Side-chain replacements in a minibinder against a pyridoxamine 5'-phosphate oxidase domain protein

The starting design was an 88-residue minibinder that rested its second helix and fourth strand against a pyridoxamine 5'-phosphate oxidase N-terminal domain-containing protein from Eubacteriales. All structures and binding effects described here are computed estimates that only experiment could confirm.

Target sequence: MTARELLAPLEGGRKMVLATAGADGPSARMMSVIVREGCLYFQTDRTMRKYRQLAARPRAAFCVDNWQLEGECTLLGHPAQHEWFCRAYQQAFPSSFQRYTMLEEECLFRFVPQYAERWLYEEGQPVLLRWSGATGAVEKEPYRP

Starting binder sequence: MEAVLEMKDKGIILKLKFEPTKEPNRYILYVTVEPGEGQTLTPEELIEKYFAEIMVKIYKFLKSEGFKVRQMKIEDVSKGKIKVIITR

Backbone model:
């Protein structure tokens, strides 16, 4: 299973919790995210704590609904260098686009998933799915929250 | 301080006018959106359809002129015009 196939149900604009690593422990906050073709895209001001944390430790996590994603963030430069992102972001998050996207300090990141967990019901039973980015393997086990 | 930008691939002409304010680092940018040759959409329809691309074009122009945009507020979007408050 490819990352694109895995993340297809999440395709488009949505809010997710981003967890980042710091020297003194983790930090987390809500982010406006564009899911596209097996990657997550988000913007942030380069003066923010999360920017500094990702610059030092690019491994991060996202949580949304019944999904947990772990992977790495790569800086893609200013959002204006990526017109497809600007179109998608403006449609999904128009207020944030108008206020922040064209600011000098804004930066675009791409998150590539390396591991995922998802729970769901199969035939009335809760199941945990675990996905490996390295192999594309999906393992199932009974879900215990 | 005036400029004309052309988005040929989309048939859009942007006319920019900068006005200073009493605050030395704060400007009003007036953007008039006009259809280019062969365009069938109204200025309002062009803004609705291509708002993100219009703003990207404006950003790239400002950057080429040495403007560092530190804050931005879209004050009004009406009648084929975009009014933007910019802090440098």
């Amino acid at each position: 299973m490819t990352a694109r196939e895995l993340l297809a149900p999440l395709e488009g604009g949505r809010k997710m919790v981003l967890a980042t690593a710091g020297a003194d422990g983790p930090s987390a906050r809500m982010m406006s995210v564009i899911v596209r073709e097996g990657c997550l895209y988000f913007q942030t001001d380069r003066t923010m704590r999360k920017y500094r944390q990702l610059a030092a430790r690019p491994r991060a996590a996202f949580c949304v609904d019944n999904w947990q994603l772990e992977g790495e963030c790569t800086l893609l430069g200013h959002p204006a260098q990526h017109e497809w992102f600007c179109r998608a972001y403006q449609q999904a998050f128009p207020s944030s686009f108008q206020r922040y996207t064209m600011l000098e300090e804004e930066c675009l990141f791409r998150f590539v998933p390396q591991y995922a967990e998802r729970w769901l019901y199969e035939e009335g039973q809760p199941v945990l799915l675990r996905w490996s980015g390295a192999t594309g393997a999906v393992e199932k086990e009974p879900y215990r929250p | 301080m005036e400029a004309v930008l052309e988005m040929k691939d989309k048939g859009i002409i942007l006319k920019l006018k900068f006005e200073p304010t009493k605050e030395p680092n704060r400007y009003i940018l007036y953007v008039t959106v006009e259809p280019g040759e062969g365009q069938t959409l109204t200025p309002e329809e062009l803004i609705e359809k291509y708002f993100a691309e219009i703003m990207v074009k404006i950003y790239k122009f400002l950057k080429s002129e040495g403007f560092k945009v530190r804050q931005m507020k879209i004050e009004d979007v009406s009648k084929g015009k975009i009014k933007v408050i910019i802090t440098r």

Along the binder's helix, F51, A52, M55, V56 and Y59 covered a target surface formed by H78, A80, E83, C86, R87, Q90, F97, Q98 and M102. Binder E53 and K63 made salt bridges with target R87 and E104, respectively. On the binder's strand, K68 lay against target E104, V69 made a backbone-to-backbone hydrogen bond with that residue, and R70 paired with target E105. Binder M72 and I74 touched target M102 and Q98, respectively.

The first candidate combined M55F in the binder's helix with K73R in its strand. Versus the starting design, it was predicted to bind better. F55 kept the methionine's contacts with target F97 and M102 and added Q98, while R73 reached Q98 where the lysine had made no steady contact. Binder V69 gained packing on target M102, I74 exchanged its packing on Q98 for a backbone hydrogen bond, and E53 lost its salt bridge. An aromatic ring plausibly suits this largely nonpolar patch, but neither replacement could be credited alone. Both were carried forward in the best design so far.

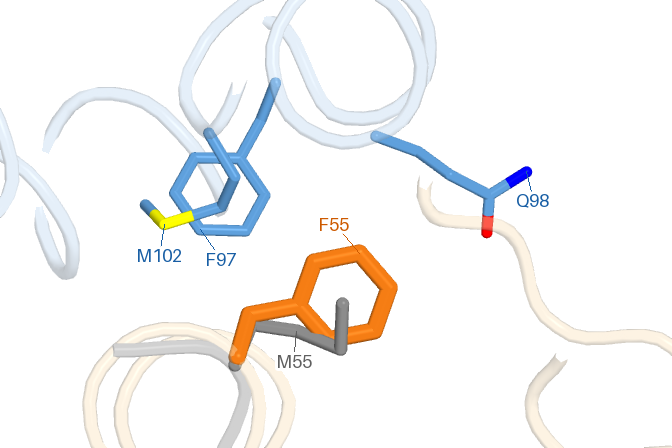
M55F is shown beside target F97, Q98 and M102, with the old side chain gray, the new one orange and target residues blue. These views use one predicted model apiece and draw its polar contacts as dashes; a bond that most other predictions lack is treated as absent in the text.

The predicted change in binding for I74V, in the binder's strand, was a large decrease. I74 had hydrogen-bonded to target Q98 through its backbone, and with valine the complex could not be modelled reliably. Valine offers the same backbone groups, so the missing carbon may have helped hold the strand in place.

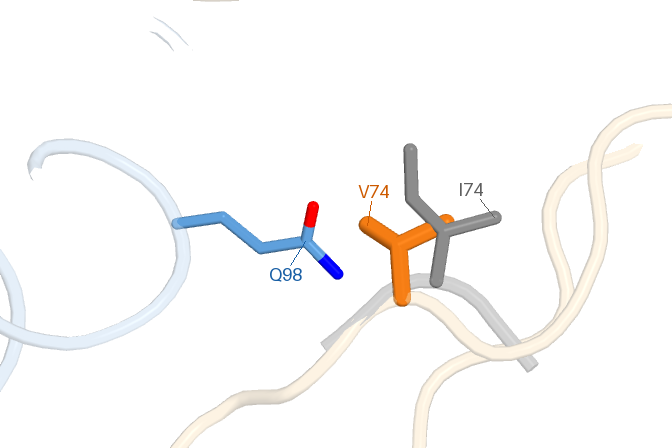
I74V is shown with target Q98.

F67K, in a binder loop, gave far weaker predicted binding than the best design so far. F67 had only grazed target E104, and the lysine variant found no dependable position on the target. The ring may have supported the binder's own fold, a role that a flexible, charged side chain would fill poorly.

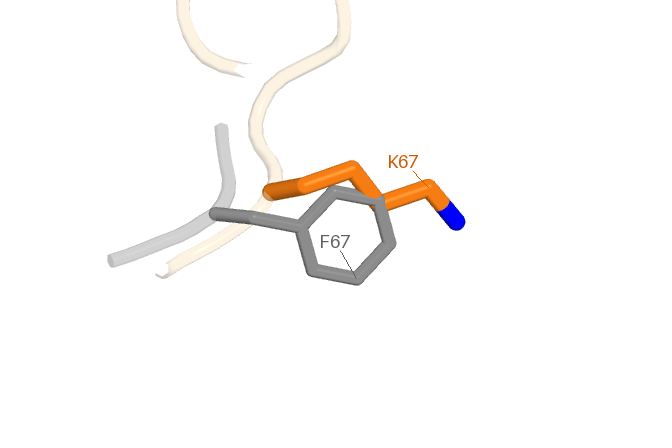
F67K is shown, with no target residue near enough to draw.

Versus the best design so far, L16I in the binder's second strand was predicted to bind far worse. Neither residue touched the target steadily, so the contacts did not explain the result. Moving the branch point closer to the backbone may have disturbed internal packing.

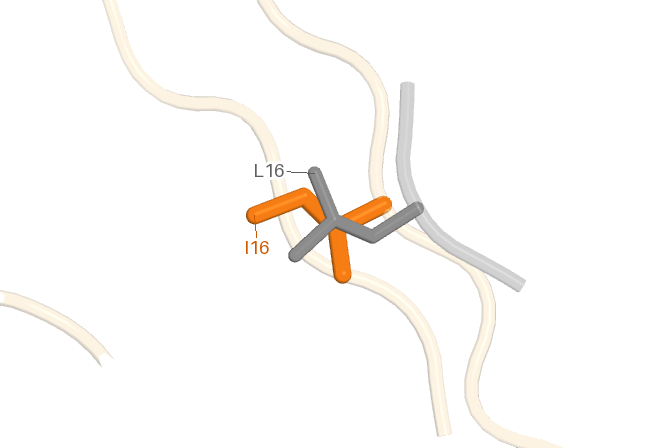
L16I is shown, with no target residue within drawing range.

For V69W with R73L, both in the binder's fourth strand, the computed change in binding was a large decrease. V69 had packed on target M102 and bonded backbone to backbone with E104. The tryptophan instead hydrogen-bonded to the M102 backbone and packed on E104, to which its own backbone still bonded. L73 lost the arginine's contact with target Q98. Elsewhere, binder K10 and E53 gained salt bridges with target E83 and R87, respectively, while A52 and E53 lost packing on R87 and F55 lost Q98. The interface appeared to have shifted, and the new charge pairs did not compensate.

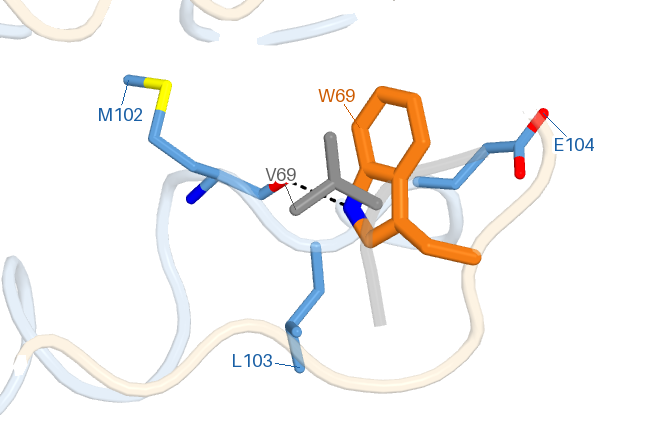
V69W is shown with target M102, L103 and E104.

K68E, at the start of that strand, was modelled as far weaker than the best design so far and yielded no trustworthy pose. The lysine had lain against target E104. Reversing its charge would put an acid next to both E104 and E105 of the target, making repulsion a likely cause.

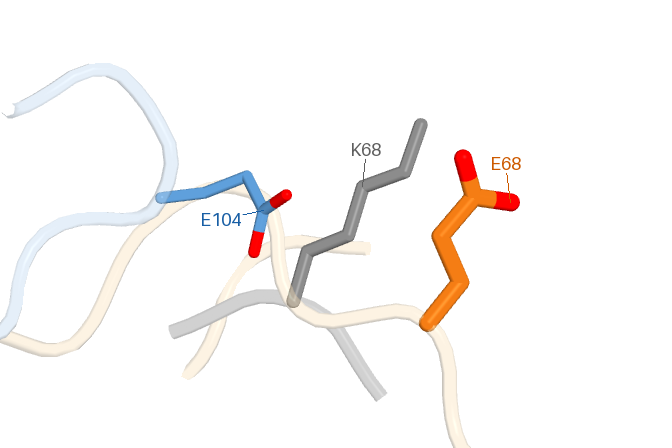
K68E is shown on the earlier design's pose, with target E104.

Versus the best design so far, F51L in the binder's helix was expected to bind far worse. Leucine kept the phenylalanine's contacts with target Q90 and F97 but no longer reached Q98. Binder I74 also lost its hydrogen bond to Q98, although E53 regained its salt bridge with target R87. A looser hold around Q98 may have contributed.

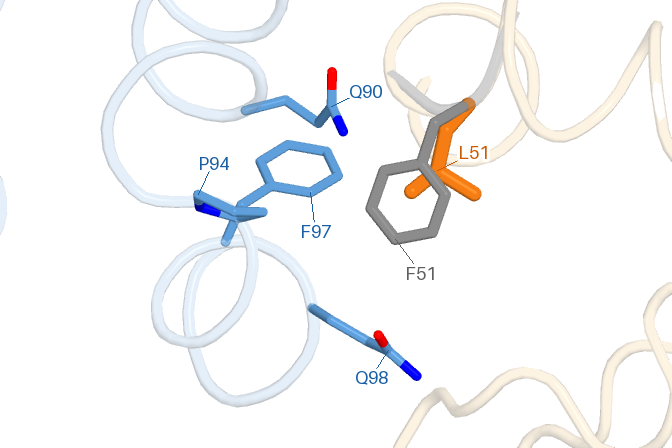
F51L is shown with target Q90, P94, F97 and Q98.

The predicted effect of A52S in the binder's helix, together with I74Y in its strand, was a large decrease in binding. A52 had nestled among target C86, R87, Q90 and F97, and I74 had bonded to Q98, but the variant could not be placed with confidence. Either a hydroxyl in a snug site or a bulky ring on the strand could have been responsible.

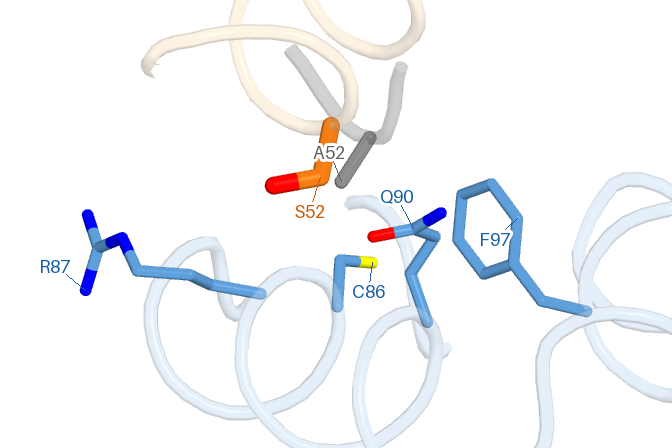
A52S is shown with target C86, R87, Q90 and F97.

K8P, in a binder loop, combined with F51L gave weaker predicted binding than the best design so far. Position 8 made no steady target contact before or after, and L51 again touched target Q90 and F97 but not Q98. This time binder I74 kept its hydrogen bond and gained packing on Q98. The setback was smaller than with F51L alone, suggesting an indirect effect of the loop proline.

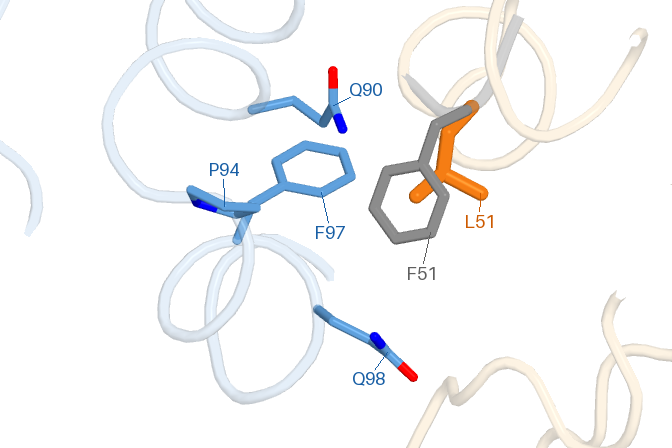
F51L is shown in this candidate with target Q90, P94, F97 and Q98.

Versus the best design so far, F67E in the binder's loop was predicted to bind far worse, with no reliable arrangement of the complex. The original ring had made only marginal contact with target E104. Because lysine had fared similarly, loss of the hydrophobic ring was a likelier explanation than the sign of the charge.

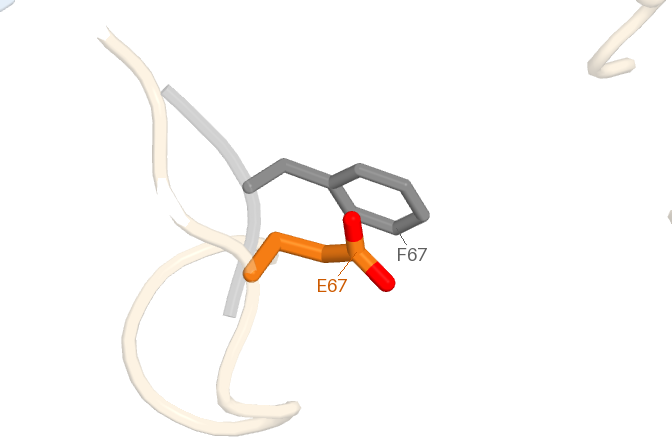
F67E is shown on the earlier design's pose, with no target residue near enough to draw.

For F51E with A52D, neighbors in the binder's helix, the computed change in binding was a large decrease. The original pair had covered target C86, R87, Q90, F97 and Q98, whereas the variant had no convincing pose. Burying carboxylates near F97 would probably be costly even with R87 nearby, though the two effects could not be separated.

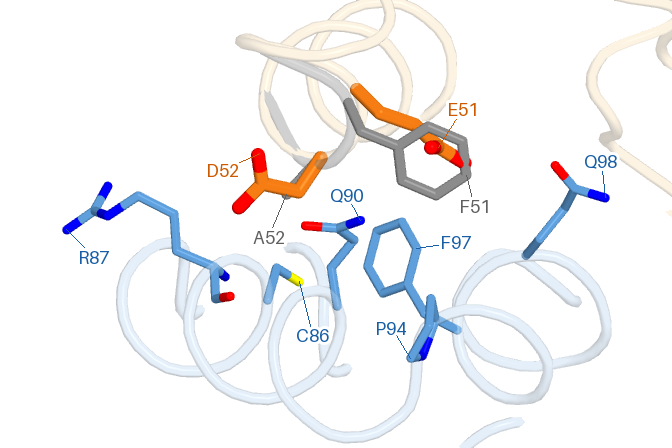
A52D and F51E are shown on the earlier design's pose, with target C86, R87, Q90, P94, F97 and Q98.

Y59V in the binder's helix, with I74N in its strand, was modelled as far weaker than the best design so far. Y59 had spanned target H78, A80 and M102, and I74 had bonded to Q98. The variant's placement was too uncertain to assign new contacts. Valine would cover less surface and asparagine would make the strand more polar, and either could have mattered.

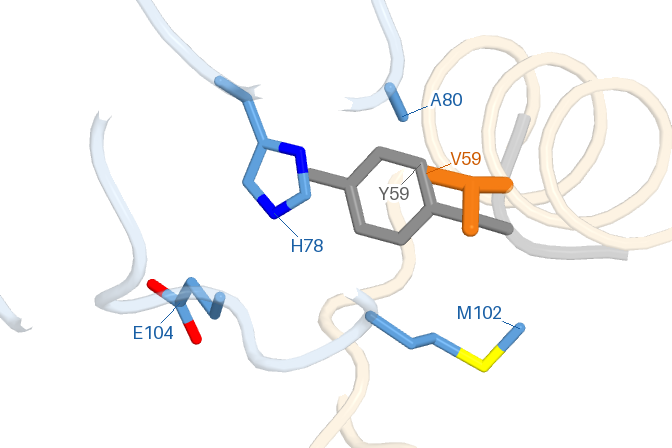
Y59V is shown with target H78, A80, M102 and E104.

Versus the best design so far, Y59I alone was predicted to bind far worse, and the binder had no well-defined position. Isoleucine is hydrophobic but lacks the tyrosine's reach, flat face and hydroxyl. Covering target H78, A80 and M102 therefore seemed to require more than nonpolar character.

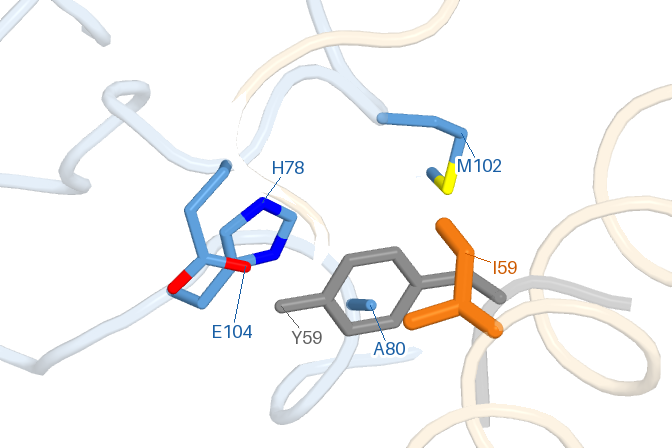
Y59I is shown on the earlier design's pose, with target H78, A80, M102 and E104.

The expected change in binding for V56D, in the binder's helix, was a large decrease. Valine had packed on target C86, and aspartate left no credible model of the complex. A carboxylate here would probably shed water without finding a partner, and would lie near the target's acidic E83.

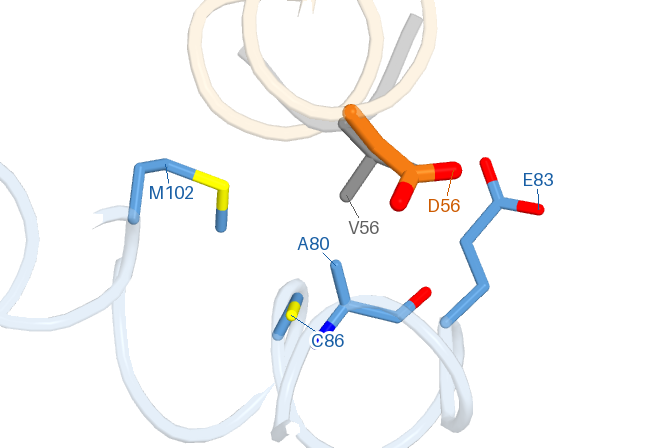
V56D is shown on the earlier design's pose, with target A80, E83, C86 and M102.

F55Q, in the same helix, gave far weaker computed binding than the best design so far. The ring had lain against target F97, Q98 and M102, and with glutamine the binder could not be positioned reliably. Since both methionine and phenylalanine had packed here, the polar amide was probably a poor match for the patch.

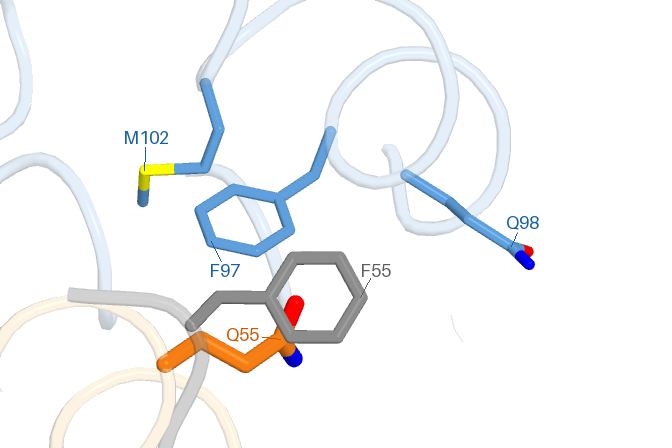
F55Q is shown with target F97, Q98 and M102.

Versus the best design so far, F51P was predicted to bind better. Proline kept only target Q90 of the phenylalanine's partners, giving up F97 and Q98, while binder I74 added packing on Q98 to its hydrogen bond. The contacts did not fully explain the gain, since I74 had done the same in the K8P and F51L candidate. Proline's rigidity may have favored a useful local helix shape. F51P was carried forward alongside M55F and K73R.

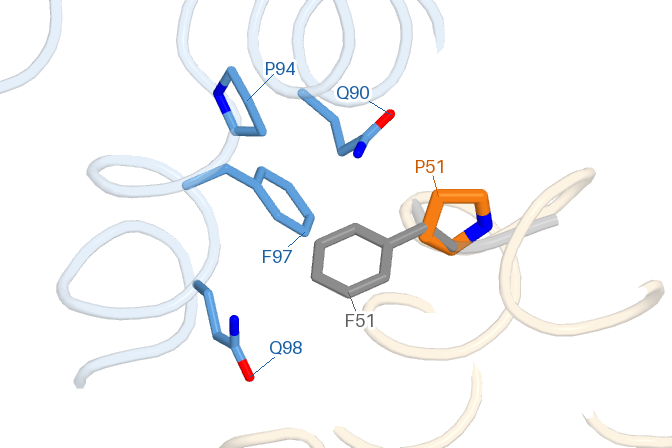
F51P is shown with target Q90, P94, F97 and Q98.

For P51M with R73K, the predicted change in binding from this new best design was a decrease. Methionine reached target F97 and Q98 as well as the proline's partner Q90. However, K73 lost the arginine's contact with Q98, and binder I74 lost both its packing and its hydrogen bond there. Broader contact from the helix apparently did not offset the strand's losses, although neither replacement was isolated.

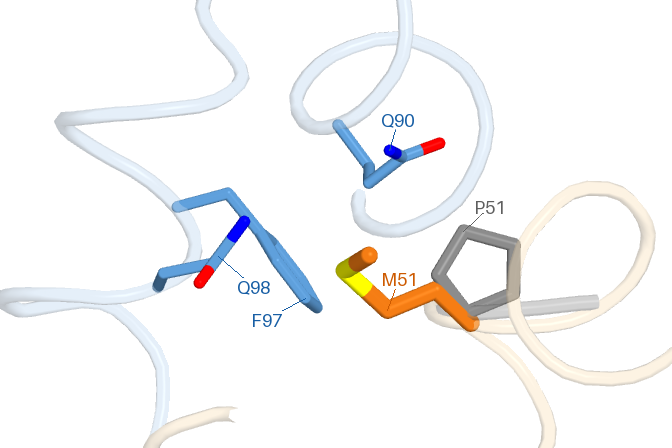
P51M is shown with target Q90, F97 and Q98.

E53W in the binder's helix, with V69T in its strand, was modelled as far weaker than the best design so far. Both positions kept their contacts: W53 packed on target R87, and T69 packed on M102 and retained the backbone bond with E104. Elsewhere, binder A52 lost target Q90 and I74 lost its hold on Q98. The added bulk or the new hydroxyl may have shifted how the binder sat.

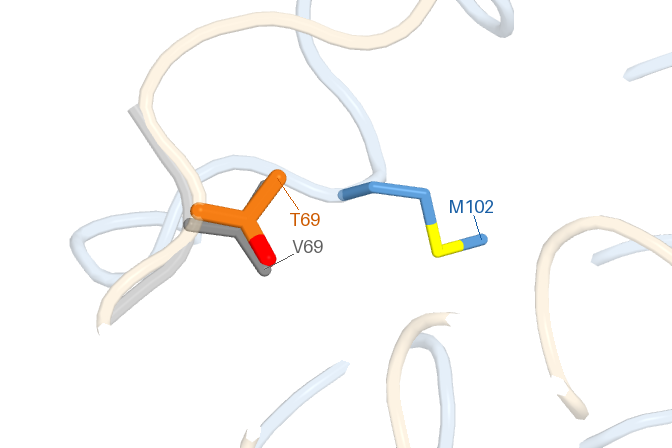
V69T is shown with target M102.

The best design overall carried F51P, M55F and K73R. It was predicted to bind far better than the starting design, with a confidently modelled interface.

Final binder sequence: MEAVLEMKDKGIILKLKFEPTKEPNRYILYVTVEPGEGQTLTPEELIEKYPAEIFVKIYKFLKSEGFKVRQMRIEDVSKGKIKVIITR

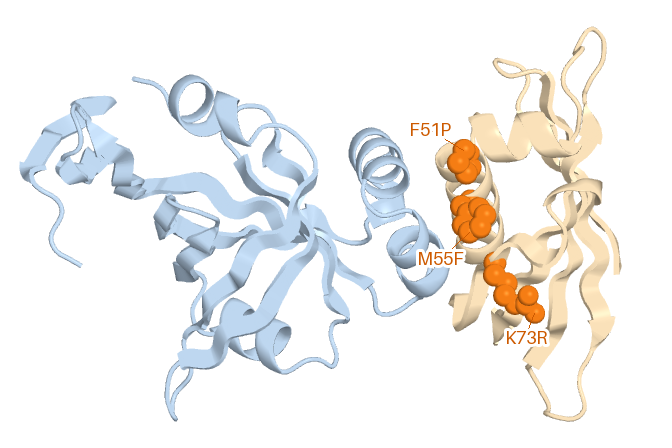
The final complex is shown with the target pale blue, the binder pale orange and the side chains that differ from the start as orange spheres.

Against this target, the predictions favor a binder helix with a largely nonpolar face: phenylalanine at 55 over target F97, Q98 and M102, tyrosine at 59 over H78, A80 and M102, and compact A52 and V56 against C86. At binder position 51, proline was favored despite touching less of the target. On the strand, they favor keeping V69 backbone-bonded to target E104, M72 against M102, and R73 and I74 against Q98, with the positive K63 and K68 near E104. Binder L16 and F67 are best retained, although they make little or no target contact. The predictions argue against acidic or polar replacements on the helix's nonpolar face, an acid facing target E104, smaller side chains at binder positions 59 and 74, and changes that pull the strand away from target Q98.